The target is a DNA-binding protein.

Target sequence: MISDANKAVNDLASIVPLLGGSSSRKDYEEARKLVEYLLEHDPGSPLVDMLTARIDAWEDNAVEFEEFNTRFEAGKNGVSLLRVLMQQYGLSQSDFENEIGNKSLVSRFLSGERSLTFDHMRALANRFQIPVSMFVD

Starting minibinder sequence: MSERERRARRMLRKLSRKAARGGFVDERKYERAVELAALLERALDSGSERAIDIVMRLIRRLR

Co-folded model of the target and the binder:
């Protein structure tokens, strides 16, 4: 049992070096190709989750992803969600009288001068049919 | 992990990689894609299937 498991792990690491600890770009690119193949032909494969975890770790530390990673973390807040919803649905700052208030007040929330209250978050969540937790920082 | 959560994770990864590798020519679309990726991760962390579905729908409209 232990001997068979060690051989299987070593064989897998030989075939897919990213799973064996490699951090090279070549091995990352090959792992991505494998995940795409598996998602098309065997999406329930446990290898998909294993590879994806290592691919994510590689991308988290790669220089070429640095700008994306910085903007990604900065976008995790309720004001960013409000801004995205406005743009996707074509809403203006004057379209929130029932949830927040007049255009001037909405502008202050979007600029960061004011923070949304829980009542604001609840009203917005109800309007857009998403959980209030999506607006809470 | 439910099948819905698995599909959402796949969508998140594809969107993130496209954005990170310059797949959005328009800077405004790039910014939107990054924000939607962050929101999809937040929805996944919440465990709410409704939130996941709504953000996935928003991402599909980006295209």
């Amino acid at each position: 049992m232990i001997s068979d498991a060690n051989k299987a792990v070593n064989d897998l690491a030989s075939i897919v070096p990213l799973l064996g600890g490699s951090s090279s770009r070549k091995d990352y690119e090959e792992a991505r190709k494998l995940v795409e193949y598996l998602l098309e032909h065997d999406p329930g494969s446990p290898l998909v989750d294993m590879l994806t975890a290592r691919i994510d770790a590689w991308e988290d530390n790669a220089v070429e992803f640095e700008e994306f990673n910085t903007r990604f973390e900065a976008g995790k807040n309720g004001v960013s969600l409000l801004r995205v919803l406005m743009q996707q649905y074509g809403l203006s700052q004057s379209d929130f009288e029932n949830e927040i208030g007049n255009k001037s007040l909405v502008s202050r929330f979007l600029s960061g001068e004011r923070s949304l209250t829980f009542d604001h978050m609840r009203a917005l969540a109800n309007r857009f049919q998403i959980p209030v937790s999506m607006f809470v920082d | 992990m439910s099948e819905r959560e698995r599909r959402a994770r796949r969508m998140l990864r594809k969107l993130s990689r496209k954005a990170a590798r310059g797949g959005f020519v328009d800077e405004r679309k790039y910014e939107r894609a990054v924000e939607l990726a962050a929101l999809l991760e937040r929805a996944l962390d919440s465990g709410s299937e409704r939130a996941i579905d709504i953000v996935m729908r928003l991402i599909r409209r980006l295209r």

All structures and binding outcomes here are computational predictions, and none has been measured.

What does I54R do in the binder's third helix?

Prediction: It is predicted to impair binding. Binder Ile54 rests against target Gln129 and Ile130, whereas the arginine candidate has no reliable modelled placement. The starting design remains the incumbent.

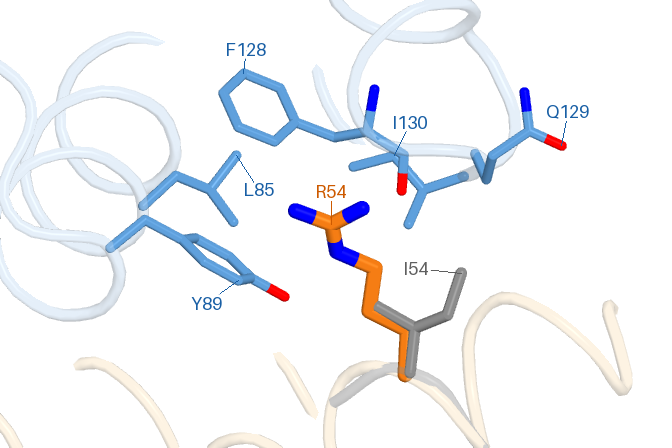
I54R is laid onto the incumbent's pose, with the old side chain gray, the new one orange and target residues, including Gln129 and Ile130, blue. These views use one predicted model apiece and draw its polar contacts as dashes; only those that persist from model to model count as bonds in the text.

What if it has company, as in R32A+I54R?

Prediction: Binding is predicted to stay about level. Binder Ala32 touches target Gln87 without the former hydrogen bond, while binder Arg54 hydrogen-bonds to target Tyr89 and the Phe128 backbone. Arginine can evidently fit at 54, though the contacts do not explain why the pairing matters. Neither change is kept.

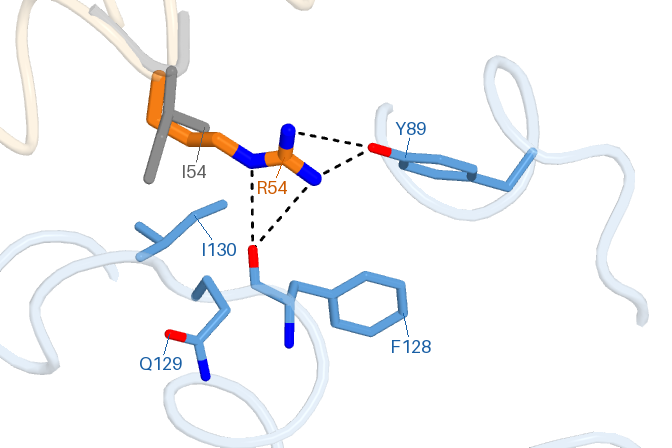
I54R is shown with target Tyr89, Phe128 and Ile130.

How does S16L fare in the first helix?

Prediction: Little difference in binding is expected. Binder Ser16 touches target Phe68, and leucine also reaches Glu59 and Phe65. The broader contact brings no clear advantage, so serine stays.

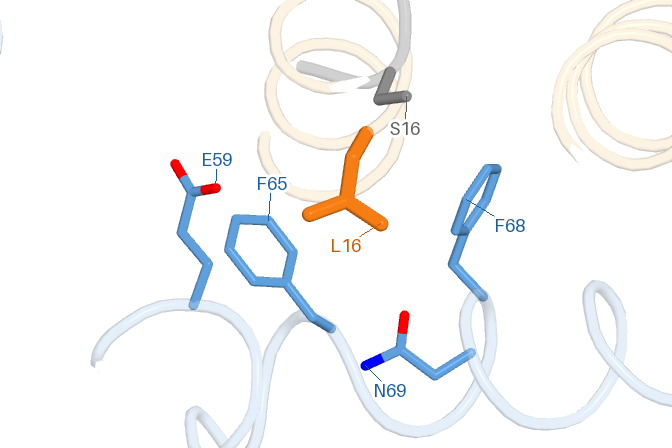
S16L appears beside target Glu59, Phe65 and Phe68.

What follows from R32M+E41H in the second helix?

Prediction: The pair is predicted to leave binding much the same. Binder Met32 exchanges a hydrogen bond to target Gln87 for packing against Val84 and Gln87. Binder His41 touches target Phe72 and Lys76 but loses the salt bridge to the latter. Packing may offset the polar losses, and the incumbent stands.

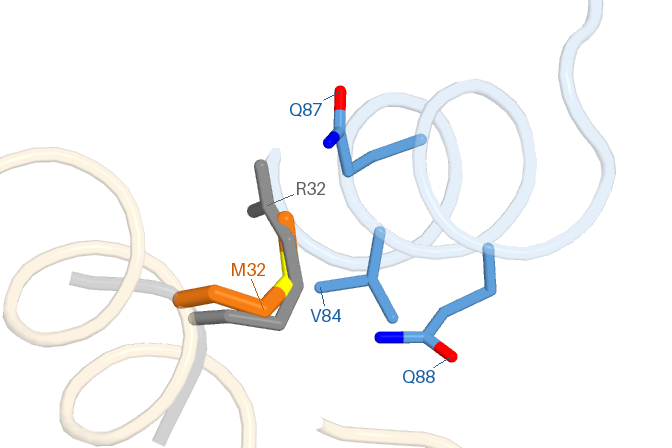
R32M is drawn with target Val84, Gln87 and Gln88.

What about the larger hydrophobic side chains of A37M+I54F?

Prediction: Computed binding hardly moves. Binder Met37 adds target Phe68 to alanine's contact with Phe72, while binder Phe54 keeps target Ile130 and trades Gln129 for Leu85. Both seem to fit, but neither is carried forward.

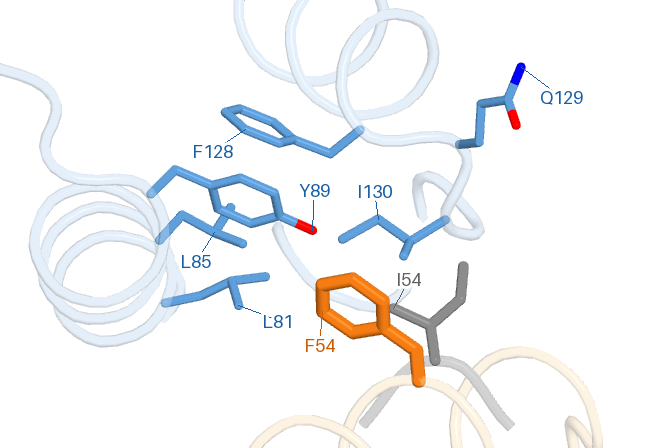
I54F is shown among target Leu85, Gln129 and Ile130.

How does removing two arginines with R6F+R42N play out?

Prediction: This candidate is predicted to impair binding and is dropped. Binder Arg6 only grazes target Pro43, but binder Arg42 hydrogen-bonds to the target backbone at Met134 and Val136. The shorter asparagine may fail to reach that backbone, although the candidate's placement is uncertain and neither change is tested alone.

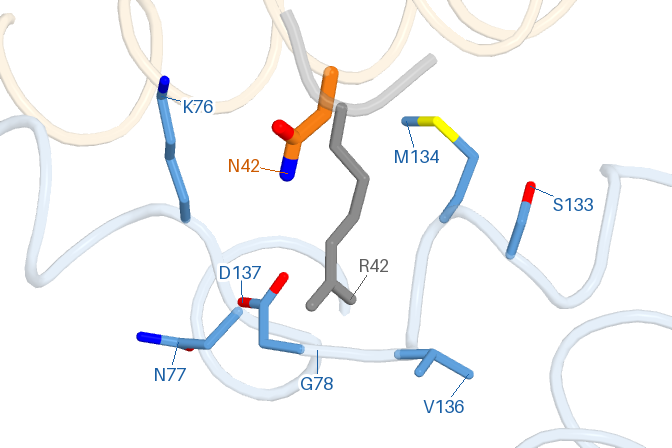
R42N appears with target Ser133, Met134 and Val136.

What would you expect from V34W in the second helix?

Prediction: Tryptophan is predicted to impair binding. Binder Val34 nestles among target Phe68, Arg71 and Phe72, and its replacement yields no dependable complex. The double ring is probably too large for this space, so valine stays.

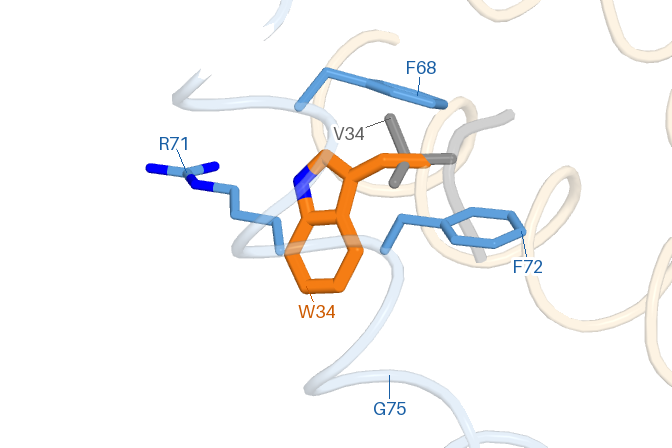
V34W is drawn among target Phe68, Arg71 and Phe72.

And tryptophan one turn earlier, with Y30W?

Prediction: Predicted binding is essentially unchanged. Like tyrosine, binder Trp30 lies against target Arg71, and it also reaches Glu67. Meanwhile binder Glu27 loses its salt bridge to target Arg71, perhaps cancelling any gain. Tyrosine is retained.

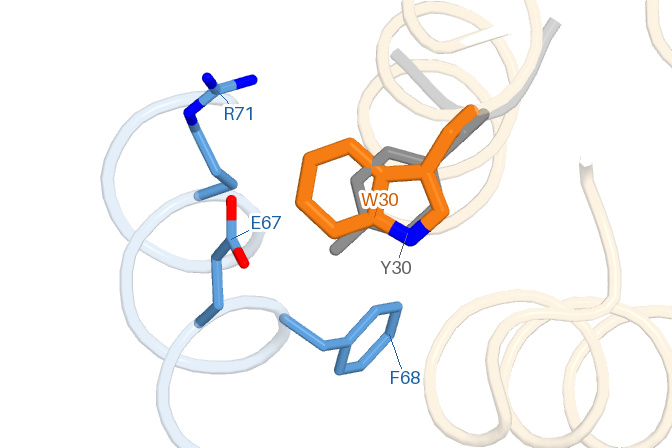
Y30W is shown beside target Glu67, Phe68 and Arg71.

Where does A20I+R50H lead?

Prediction: It is predicted to bind about as well as the incumbent, which stays. Binder Ile20 extends alanine's contact with target Phe65 to Glu64 and Phe68. At binder position 50, histidine shifts a hydrogen bond from the backbone of target Gln129 to that of Phe128, plausibly an even exchange.

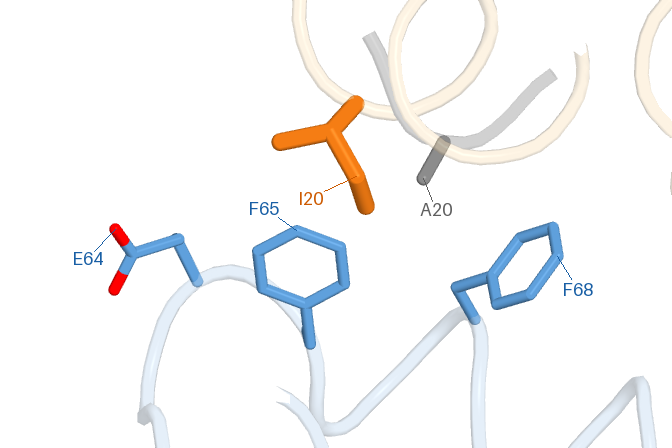
A20I appears with target Glu64, Phe65 and Phe68.

What happens with V55W+L58W in the third helix?

Prediction: Together these changes are predicted to impair binding. Binder Val55 only brushes target Met134, and binder Leu58 lies against target Gln88 and Tyr89. Two tryptophans may crowd this face, but the candidate cannot be placed reliably enough to tell. Both are discarded.

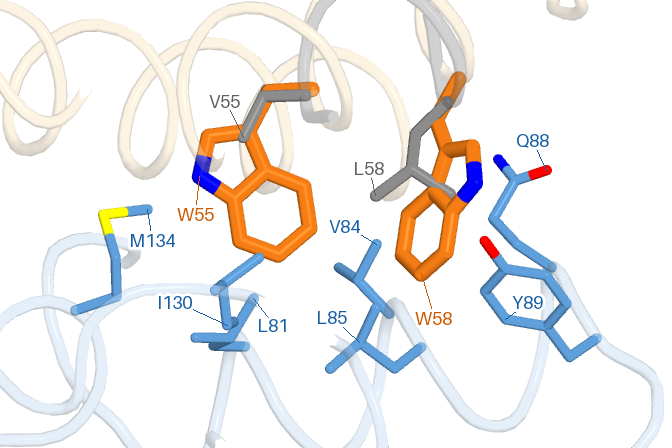
V55W+L58W is laid onto the incumbent's pose near target Gln88, Tyr89 and Met134.

Does R17K+E41Q shift the balance?

Prediction: No appreciable shift in binding is predicted. Binder Lys17 loses arginine's salt bridges to target Glu36 and Glu59 while remaining near the positive Arg32. Binder Gln41 keeps target Phe72 but loses the bridge to Lys76. These bridges may contribute little overall, as is common near solvent. The incumbent stays.

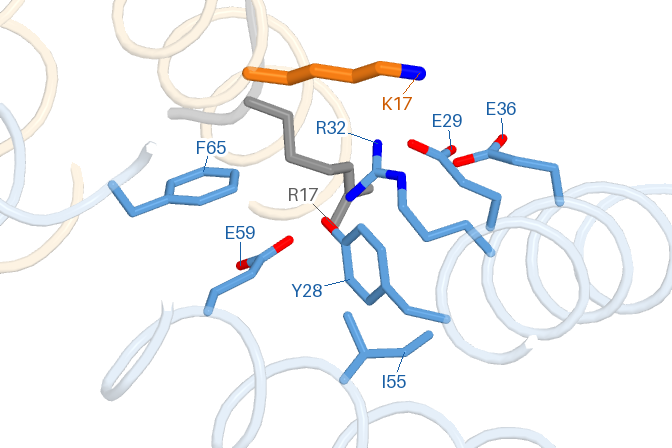
R17K is drawn with target Arg32, Glu36 and Glu59.

What comes of shortening a second-helix side chain with L39V?

Prediction: It is predicted to improve binding greatly. Binder Val39 keeps leucine's contacts with target Leu81 and Val84 and adds Ser80. Binder Glu35 gains a hydrogen bond to that serine, and binder Ser46 now meets target Met134. The smaller side chain may let the helix settle closer. This candidate becomes the incumbent.

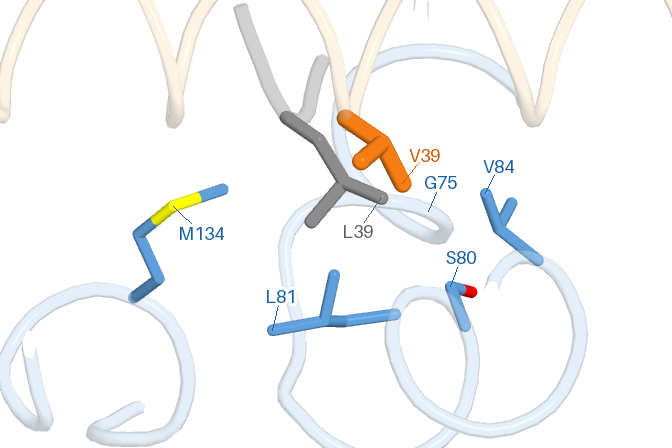
L39V is shown among target Ser80, Leu81 and Val84.

On that background, what does R13F+L58S do?

Prediction: The combination is predicted to improve binding. In the incumbent, binder Arg13 touches target Thr52, whereas phenylalanine lies along target Arg32, Val35, Glu36 and Leu39, a partly hydrophobic helical surface suited to a ring. Binder Ser58 replaces leucine's packing against target Val84 and Gln88 with hydrogen bonding to Gln88. Either change could be responsible, and both are carried forward.

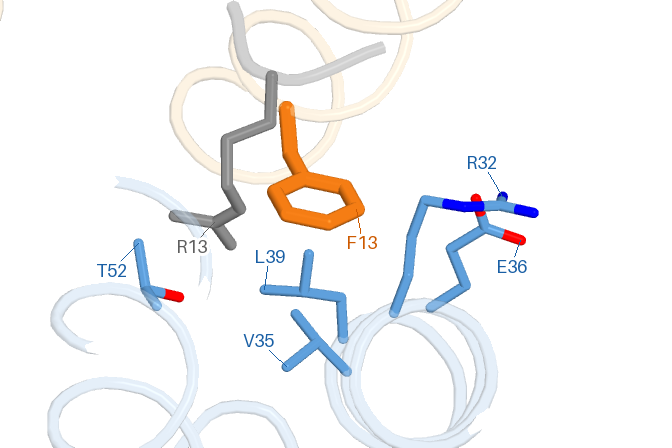
R13F appears beside target Arg32, Val35, Glu36 and Leu39.

How about V39K+S46V in the second helix?

Prediction: It is predicted to impair binding severely. Binder Val39 sits against target Ser80, Leu81 and Val84, and binder Ser46 against target Met134. No trustworthy arrangement emerges for the candidate. Burying lysine's charge in a largely hydrophobic patch is a plausible cause, though S46V may contribute. Neither is kept.

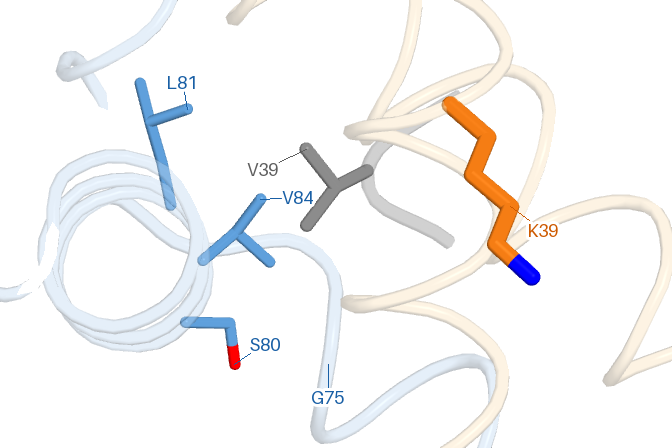
V39K is laid onto the incumbent's pose near target Ser80, Leu81 and Val84.

What is the effect of A37V in the same helix?

Prediction: Binding is expected to remain similar. Binder Val37 keeps target Phe72 and adds Phe68, just as methionine does. Extra bulk here seems tolerated without benefit, so alanine stays.

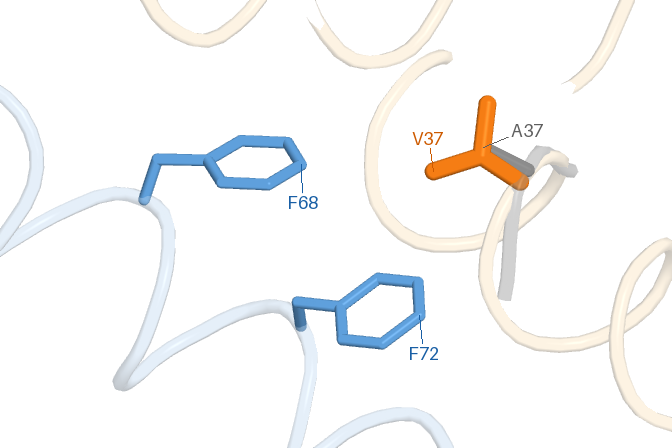
A37V is drawn with target Phe68 and Phe72.

What if two alanines become aromatic, in A20F+A38F?

Prediction: This pair is predicted to impair binding sharply. Binder Phe20 keeps target Phe65 but trades Phe68 for Glu64. Binder Phe38 loses alanine's contact with target Gly75 and gains Ser80, while binder Glu41 loses its salt bridge to target Lys76. Glycine lets helices approach closely, so a ring opposite it may wedge them apart, although the two changes are not separated. The incumbent stands.

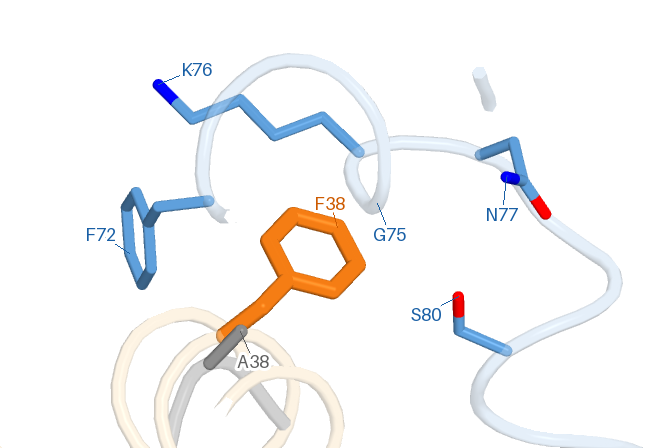
A38F is shown with target Phe72, Gly75, Lys76 and Ser80.

What does S16R bring to the first helix?

Prediction: Arginine is predicted to improve binding and is kept. Binder Arg16 retains target Phe68, adds Phe72 and forms salt bridges with Asp56 and Asp60. Since leucine here makes little difference on the starting background, the benefit plausibly comes from delivering a positive charge to this acidic patch.

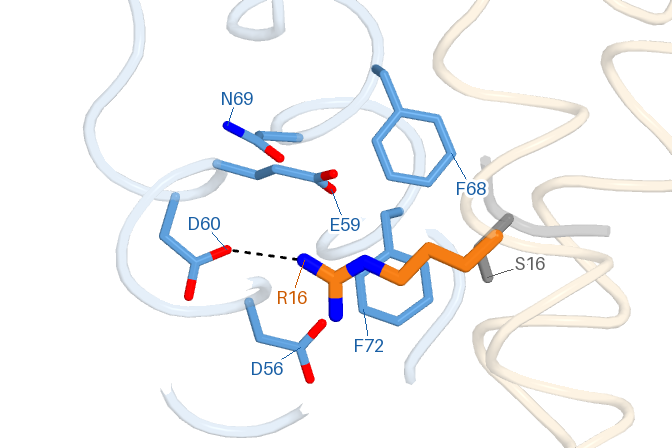
S16R appears among target Asp56, Asp60, Phe68 and Phe72.

The best design overall carries R13F+S16R+L39V+L58S, a combination predicted to improve binding greatly over the start.

Its sequence: MSERERRARRMLFKLRRKAARGGFVDERKYERAVELAAVLERALDSGSERAIDIVMRSIRRLR

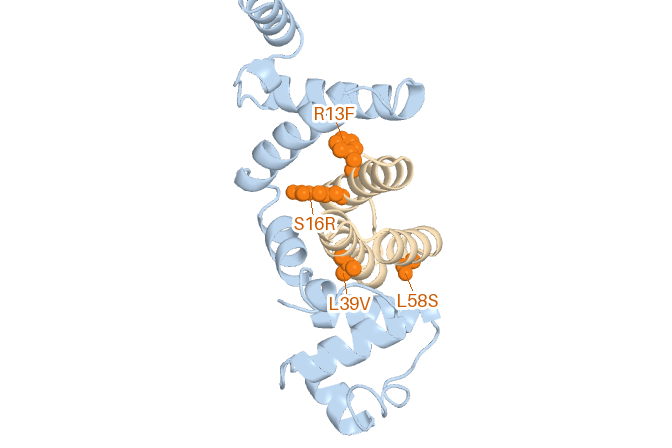
The whole final complex shows the target in pale blue and the binder in pale orange, with side chains that differ from the start as orange spheres.

What, then, does this target want from a binder? Along the binder's second helix, the predictions favor compact side chains: Val34 against target Phe68, Arg71 and Phe72, Ala38 opposite target Gly75, and Val39 against target Ser80, Leu81 and Val84. They favor long, positive side chains at binder position 16, reaching target Asp56 and Asp60, and probably at 42, reaching the target backbone around Met134. They also favor, as a pair, an aromatic ring at binder position 13 beside target Val35 and Leu39 and a small polar residue at 58 beside target Gln88.

The predictions argue against tryptophan at binder position 34 and against I54R on its own. Less certainly, because the evidence comes from pairs, they discourage lysine at 39, asparagine at 42, and large rings at 20 with 38 or at 55 with 58. Simply adding hydrophobic contact at 16, 30 or 37 brings no predicted gain.